# Tuning a nanobody against MEC-6

The target is mechanosensory abnormality protein 6 (MEC-6) from *Caenorhabditis elegans*, or possibly one domain of it. Its binding site consists mostly of strands and their connecting loops.

Target sequence: DLNKRVYNHTPGPCRVLTDNYKGTAGMTYVESQKRVYITLGYGRAHDLKTKTGIAFYKTNRTDGRSQQEMYDLIEMTINWNGYEYKKEFIPTGIDSYSSSNGRVLLYVINAHPNHQCIHFFQIVESSKLNHRKAICDPSFSSLQDIAVVGPDRLFVTNMAAFGRGWAQILEFSLQTGQGAVYYYDGSKLSTAASSLIAPTGIGYDAKRRILYVGSMIRESIFAYKVAKDTTLELLYEMMLLTSPIGVFVESKTGDIWIAAHPVIHESAWHYTHPENQNIHSPSQILRIRIQEEGNSWVTTEPYANDGATISASSSVVFTDEQMLIGSSFGRLLHCDLTHSYIT

Starting nanobody: QVQLQESGGGLVQPGGSLRLSCAASGFTFSSYWMSWVRQAPGEGREWVSSITYSGDEKYYADSVKGRFTIARDNVKNTLYLLMDSLKSDDTAVYYCARDRWTEGYEEFDYWGQGTQVTVSS

Structure prediction before any mutation:
């Protein structure tokens, strides 16, 4: 009776940063600002009365704030600059680009079920974003996550060709390769990889020029070499035996952090009953350190929960001995890492 | 006409302090990021510091972090740079520059004439 249970453990003391937000689906770390930007209000899984938007968490623990203030989220104000959109903004995947002069760009997926776009923002004040443009291509049916490789240059995962709903369920049940990674070069969108099975999280290691792409159904991370001309060459597959949803790559070490769903059918059950707090799905965070590229790596599990504290983790960020875990179901968890799992 | 006029430069000993000012006119000052850029003799221009519209975020080059402070007064249309713990490497002409970031460009479109800062050994 224990073969389906998830044993709870944490890497150190943890706390819930907010119960008040509906969906904390995506996160990105901006080292120059010491901030984690978080997308809020994933509407598919939660009550749509809650405001959607973007907030940030300050990671600097020595900036003089009180203990209470240290865990605050600060919401961003978006100036749409006259951009007229006819669809609700449901932000999910997010990534960033930083210049040395303090200029930061944010790239955010609008996961609207019928009209998916990537929105380009610039940070113009501590809590203000200016909208620059949007890409809304007809091929965008199920966008999941973004990996930025330069200013306005990005890879994005599209999980399934048929969008959402019953057609997507059928596609995954048959394990057909209808997913893709698209590349935007600053002006044109192209296909970087095709015939992929449920691509989800995506992360880029800039030092090694390796793009990591999760496959929910294959329960694997695929590692691609990013050529100078931005074409992708598959290097290897890391089998996880759990469904990767979010991928975060530490810029300093190249360590790969993965938010995973070990029991995917329980995650699906919670999506059908998002308001019921007694329904939950396990949340798992893996950390992978590459020992020898393509040949060996060490996997640890800094966090696991049966879903009672945070259900169906979708994103993870690690920095400065702090780990943040996000979920489409609303909670945002913060943990201090008091002991290293990888030496 | 956009005008930027720097002042407050001079000769100072190592470890000393200076306060630079930049008077701005001919545009809506509070709508722009502003920056300080310096040029040492025989060198190219080096970005020093930038400040957002309201002054709620401030950015510094690694070479000056912890020693320099940028500030602005949107009522007086004035940009400041407080320089502490000055070193001989800080000897340069310091320019006030208007930043086009609000318009989506990583560039400066207007510059002052500069003010000389000399840190003598």
């Amino acid at each position: 009776d224990l073969n389906k249970r998830v044993y709870n453990h944490t890497p150190g003391p943890c706390r819930v940063l907010t119960d008040n937000y509906k969906g904390t689906a995506g996160m990105t770390y901006v080292e120059s600002q010491k901030r984690v930007y978080i997308t809020l209000g994933y509407g598919r899984a939660h009550d749509l009365k809650t405001k959607t938007g973007i907030a940030f968490y300050k990671t600097n623990r020595t900036d003089g704030r009180s203990q209470q203030e240290m865990y605050d989220l600060i919401e961003m104000t978006i100036n749409w600059n006259g951009y007229e959109y006819k669809k609700e903004f449901i932000p999910t995947g997010i990534d960033s680009y930083s210049s040395s002069n303090g200029r930061v760009l944010l790239y955010v997926i609008n996961a609207h079920p019928n009209h998916q776009c990537i929105h380009f923002f610039q940070i113009v004040e501590s809590s203000k974003l200016n909208h620059r443009k949007a890409i809304c291509d007809p091929s965008f049916s199920s966008l999941q996550d973004i990996a930025v490789v330069g200013p306005d240059r990005l890879f994005v995962t599209n999980m399934a060709a048929f969008g959402r709903g019953w057609a997507q369920i059928l596609e995954f049940s048959l394990q057909t390769g209808q997913g893709a990674v698209y590349y935007y070069d600053g002006s044109k969108l192209s296909t970087a990889a095709s015939s992929l099975i449920a691509p989800t999280g995506i992360g880029y290691d800039a030092k090694r020029r390796i793009l990591y792409v999760g496959s929910m159904i294959r329960e694997s991370i695929f590692a691609y070499k990013v050529a100078k001309d931005t074409t992708l060459e598959l290097l290897y597959e890391m089998m996880l035996l759990t469904s990767p949803i979010g991928v975060f790559v530490e810029s300093k070490t190249g360590d790969i952090w993965i938010a995973a769903h070990p029991v995917i059918h329980e995650s699906a059950w919670h999506y059908t009953h998002p308001e019921n707090q007694n329904i939950h799905s396990p949340s798992q965070i893996l950390r992978i350190r590459i020992q020898e590229e393509g040949n060996s790596w060490v996997t640890t599990e800094p966090y696991a929960n049966d879903g009672a504290t945070i259900s169906a983790s979708s994103s993870v960020v690690f920095t400065d001995e702090q780990m943040l875990i996000g979920s489409s179901f609303g909670r945002l968890l913060h943990c201090d890492l008091t002991h290293s799992y990888i030496t | 006409q956009v005008q930027l006029q720097e002042s407050g430069g001079g000769l100072v000993q190592p470890g000393g302090s200076l306060r630079l000012s930049c008077a701005a006119s001919g545009f809506t000052f509070s709508s722009y990021w502003m920056s300080w850029v310096r040029q040492a003799p025989g060198e190219g221009r080096e970005w020093v510091s930038s400040i957002t519209y309201s002054g709620d975020e401030k950015y510094y080059a690694d070479s000056v972090k912890g020693r320099f402070t940028i500030a602005r007064d949107n009522v007086k249309n004035t940009l400041y740079l407080l320089m502490d713990s000055l070193k001989s490497d800080d000897t340069a002409v310091y320019y006030c520059a208007r930043d086009r970031w609000t318009e989506g460009y990583e560039e400066f479109d207007y510059w002052g004439q500069g003010t000389q800062v000399t840190v003598s050994s």

Every structure and binding outcome here is predicted, not measured. Residues are numbered sequentially along each chain, without an antibody numbering scheme.

At the start, the nanobody's CDR2 loop meets target E125 and S126, while CDR3 lies against target R103, L105 and Q122. Each trial makes substitutions in the parent, the best nanobody so far.

## 1. Y53Q and E106L

What's the binding verdict on Y53Q with E106L? Unfavorable: predicted binding is far weaker. In the parent, Y53 in CDR2 rests against target V124 and E125, and E106 in CDR3 lies against target R103. The variant cannot be placed reliably. Removing a negative charge beside arginine is a plausible cause, but the substitutions aren't separated here.

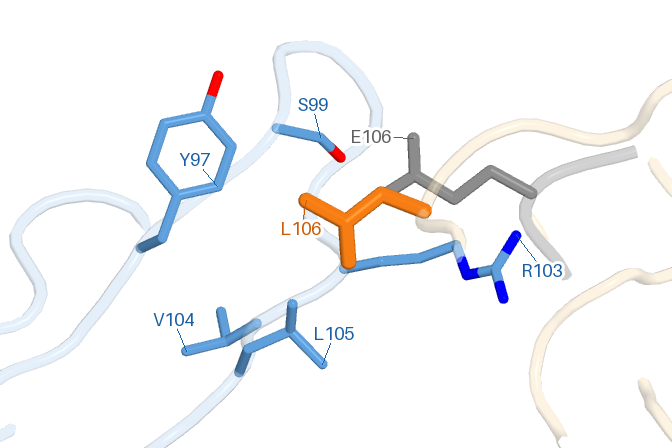
E106L near target Y97, S99, R103, V104 and L105, with the old side chain gray, the new one orange and target residues blue. The close-ups each come from a single predicted structure, whose polar contacts are dashed; the text goes by what most predictions agree on, which may be fewer bonds.

## 2. Y53Q and S54T

Does binding drop with Y53Q and S54T? No, it is predicted to climb, and this becomes the parent. Q53 keeps tyrosine's contact with target E125 but loses target V124. T54 still hydrogen-bonds to E125, trading a backbone bond for side-chain packing, and binder W33 gains contact with target R103. Neither substitution can take sole credit.

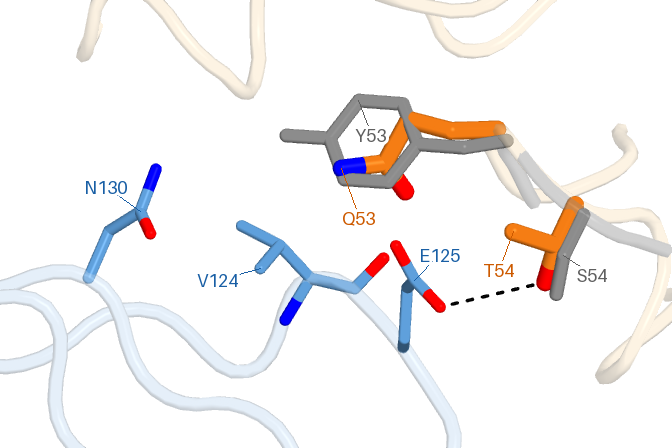
Y53Q and S54T beside target V124, E125 and N130.

## 3. S50T, Q53E and T54S

How's binding affected by S50T, Q53E and T54S, all in CDR2? Negatively, by prediction. Position 50 only grazes target N101 either way, and S54 regains its backbone bond to target E125. E53, however, puts a negative charge beside that glutamate, and binder D56 loses its packing there and its bond to the backbone of target S126. Repulsion is a likely explanation.

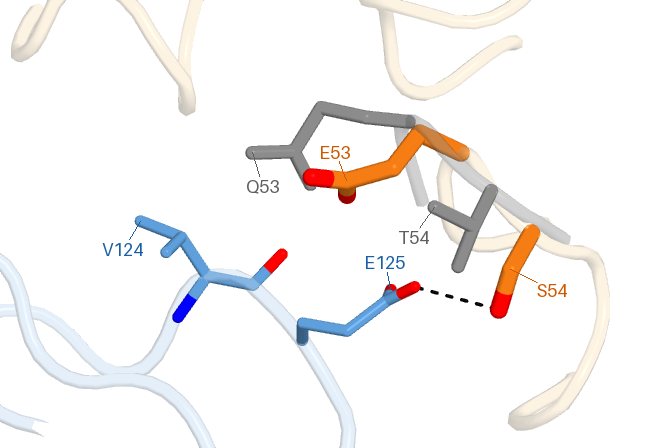
Q53E and T54S beside target V124 and E125.

## 4. S50T and T54S

After just S50T and T54S, how well does the nanobody bind? Better than before, the prediction says, and both are carried forward. T50 still grazes target N101, S54 recovers its backbone bond to target E125, and binder E106 gains a salt bridge to target R103. Only Q53E separates this variant from the previous one, which pins that setback on glutamate at 53.

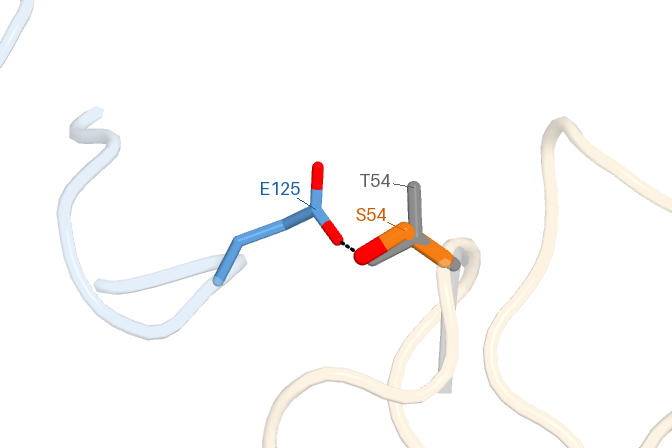
T54S beside target E125.

## 5. K58T, K65E and E107D

What's the verdict on K58T, K65E and E107D? Indifferent: predicted binding hardly changes, so the parent stays. Positions 58 in CDR2 and 65 in the framework make no lasting target contact, and either acid at 107 in CDR3 only brushes target R103. Binder E106 loses its salt bridge without an evident net cost.

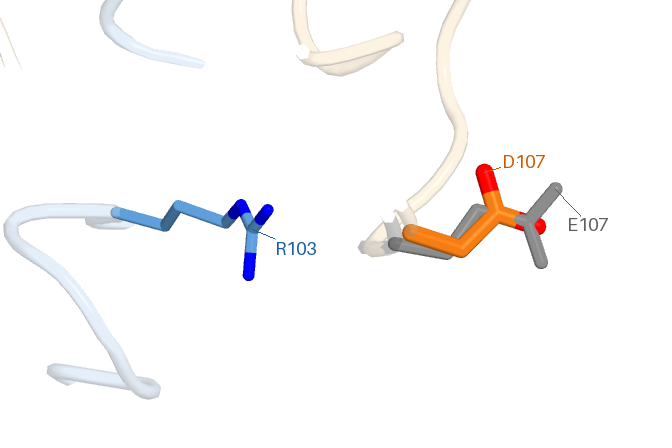
E107D near target R103.

## 6. K65E and E107D

Judge the variant with only K65E and E107D: does binding drop? No, it is predicted to hold steady, and the parent is kept. D107 again skims target R103 and the E106 salt bridge disappears, while binder Q53 gains a backbone hydrogen bond to target E125. Leaving out K58T makes little difference.

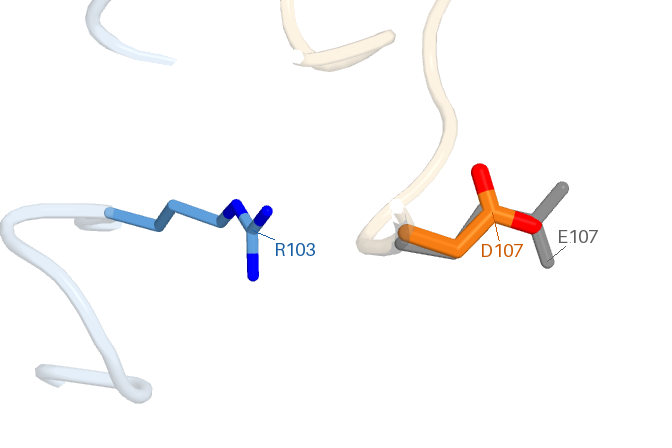
E107D alongside target R103.

## 7. S31T and S35T

How's binding affected by S31T and S35T? In the model it isn't, really, and neither is kept. These CDR1 positions form no consistent target contact with or without the extra methyl group. Binder W47 gains a hydrogen bond to target N101, perhaps offsetting binder E106's lost links to target S99 and R103.

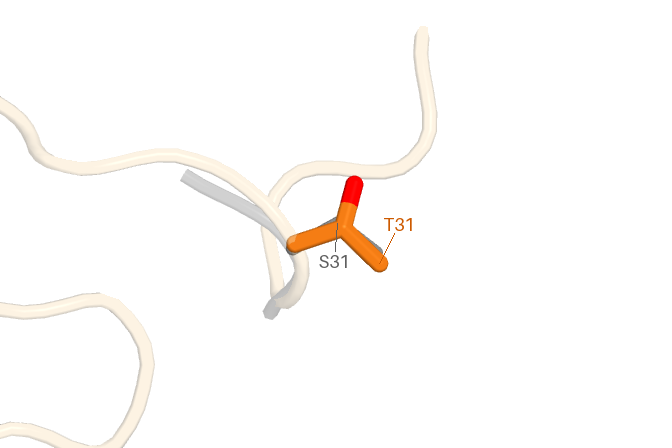
S31T, with no target residue close enough to draw.

## 8. E103Q

After E103Q, how well does the nanobody bind? It is expected to bind about as well as before, so the parent stands. Although this position is in CDR3, neither side chain holds a target contact, which may be why its charge matters little.

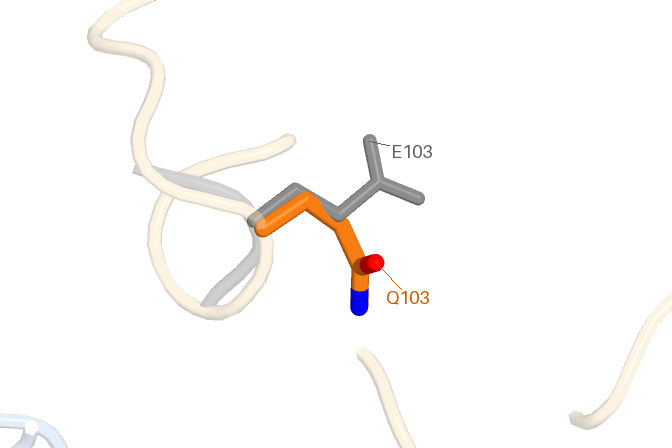
E103Q, with no target residue in drawing range.

## 9. K65E

What's the binding verdict on K65E alone? Mildly favorable: predicted binding is slightly stronger, making this the new parent. Neither lysine nor glutamate at this framework position engages the target steadily, so contacts don't explain the gain.

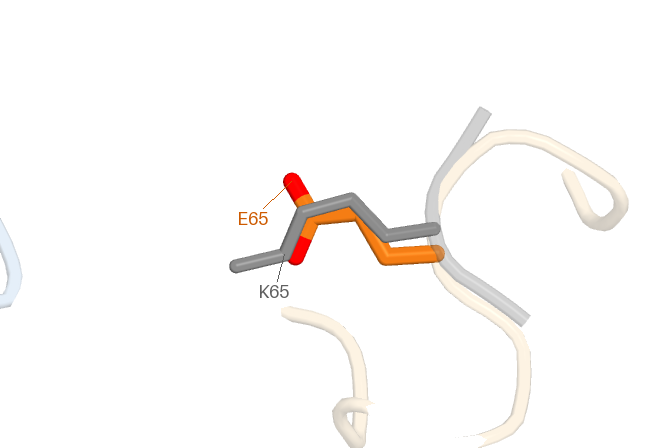
K65E, with no target residue near enough to show.

## 10. K58T

Does K58T make binding drop? No, predicted binding holds steady, and the parent keeps K58. Shortening this CDR2 side chain removes a positive charge, but neither residue has a regular partner on the target.

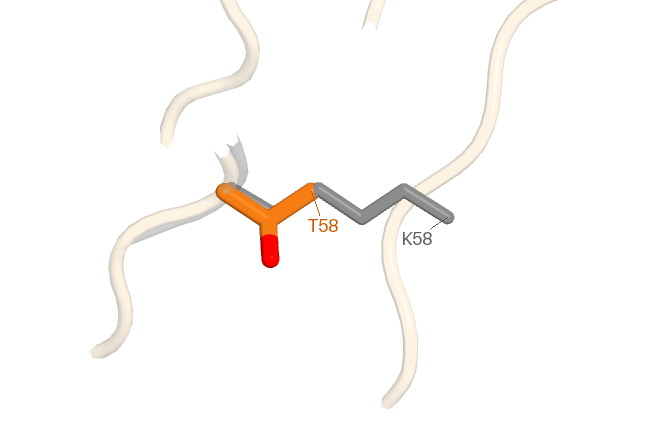
K58T, with no target residue close enough to draw.

## 11. Q53M

How's binding affected by Q53M? Hardly at all in the prediction, so Q53 stays. Methionine reaches target V124 as well as E125, and binder T52 gains a hydrogen bond to E125. Meanwhile, binder W101 loses target V124, and binder E106 loses its bonds to target S100 and R103. The gains and losses may cancel.

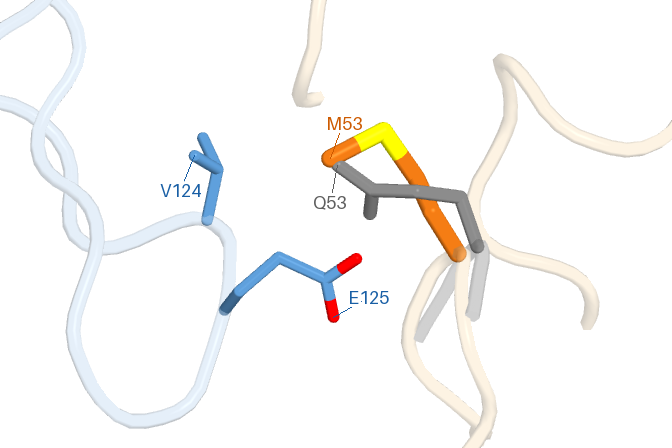
Q53M beside target V124 and E125.

## 12. S54E, D99E and Y105L

After S54E, D99E and Y105L, how well does the nanobody bind? Far less well, by prediction, with no dependable placement on the target. In the parent, S54 hydrogen-bonds to target E125, while in CDR3 D99 forms a salt bridge with target R103 and Y105 brushes target Q122. Glutamate at 54 could repel E125, and a longer acid at 99 could misalign the bridge, but the blame can't be divided.

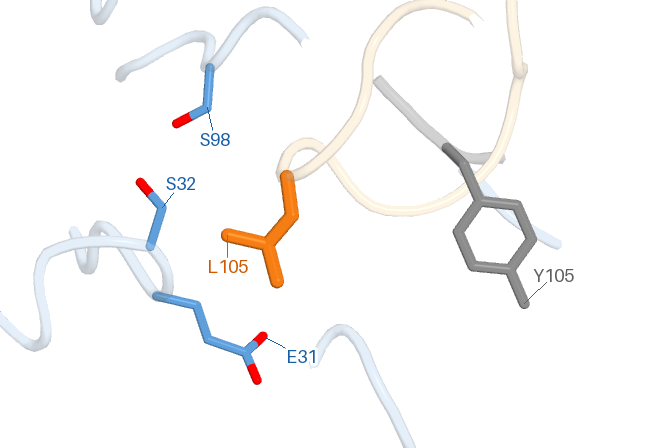
Y105L, with the old binder overlaid on the new pose, near target E31, S32 and S98.

## 13. S31D, Q53E and E65K

What's the verdict on S31D, Q53E and E65K? Unfavorable: predicted binding is much weaker, and the bound arrangement is uncertain. Parent positions 31 and 65 lack lasting target contacts, whereas Q53 sits against target E125. Repulsion from E53 would fit trial 3, though the other substitutions may contribute.

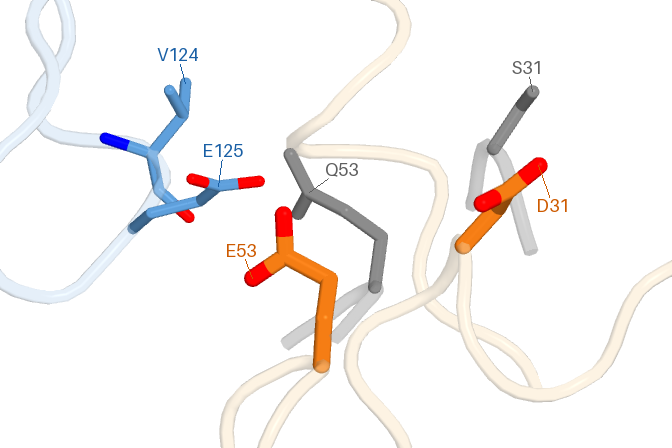
Q53E and S31D, shown with target V124 and E125.

## 14. S30K, S35T and E65K

Judge S30K, S35T and E65K together: does binding drop? Yes, it is predicted to drop. None of these CDR1 or framework positions touches the target consistently, before or after, so contacts offer no explanation. Undoing K65E may account for part of the loss.

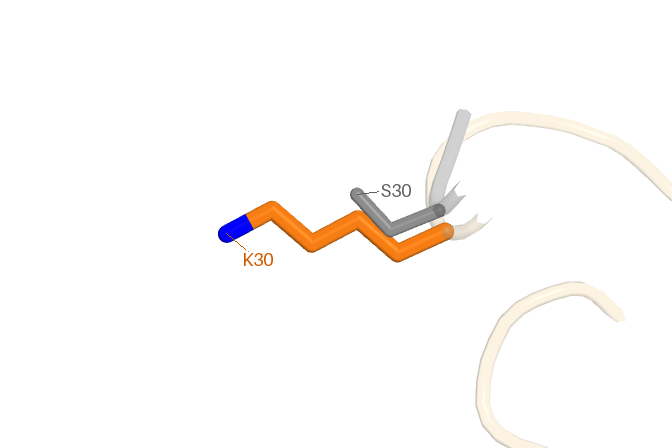
S30K, with no target residue in drawing range.

## What this target wants

The best design comes from trial 9. It carries S50T, Y53Q and K65E, has a confidently modelled interface, and is predicted to bind far better than the starting nanobody.

Final nanobody: QVQLQESGGGLVQPGGSLRLSCAASGFTFSSYWMSWVRQAPGEGREWVSTITQSGDEKYYADSVEGRFTIARDNVKNTLYLLMDSLKSDDTAVYYCARDRWTEGYEEFDYWGQGTQVTVSS

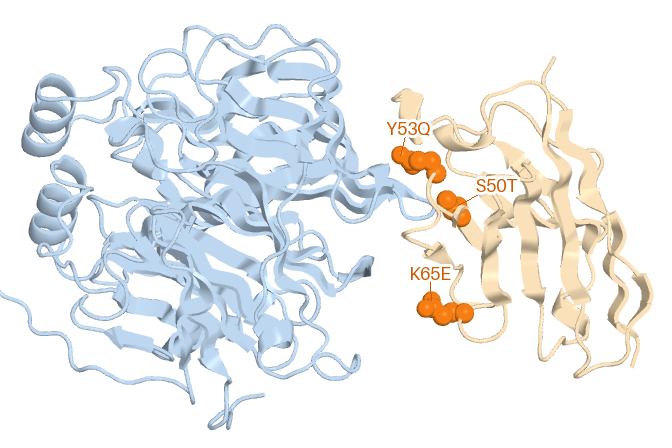
The final complex, with the target pale blue, the binder pale orange and the side chains changed by S50T, Y53Q and K65E as orange spheres.

The predictions favor an interface built on tryptophans and paired charges. Binder W33 and W101 cover target R103 and V124 and hydrogen-bond to the target backbone, while binder W47 and Y59 rest on target N101 and G102. These aromatics are never varied, so their importance is inferred from contacts. Acids suit the target's arginines: binder E57 pairs with R35, and binder D99 and E106 with R103.

Beside target E125, the predictions favor uncharged side chains: glutamine or methionine at binder position 53, and a small hydroxyl residue at 54, with serine doing best alongside T50. Glutamate at framework position 65 adds a slight, unexplained benefit.

The clearest thing to avoid is glutamate at 53, where binder D56 already brings negative charge close to target E125. S54E, D99E, Y105L and E106L also deserve caution, although each appears only in a combination that is predicted to bind far worse.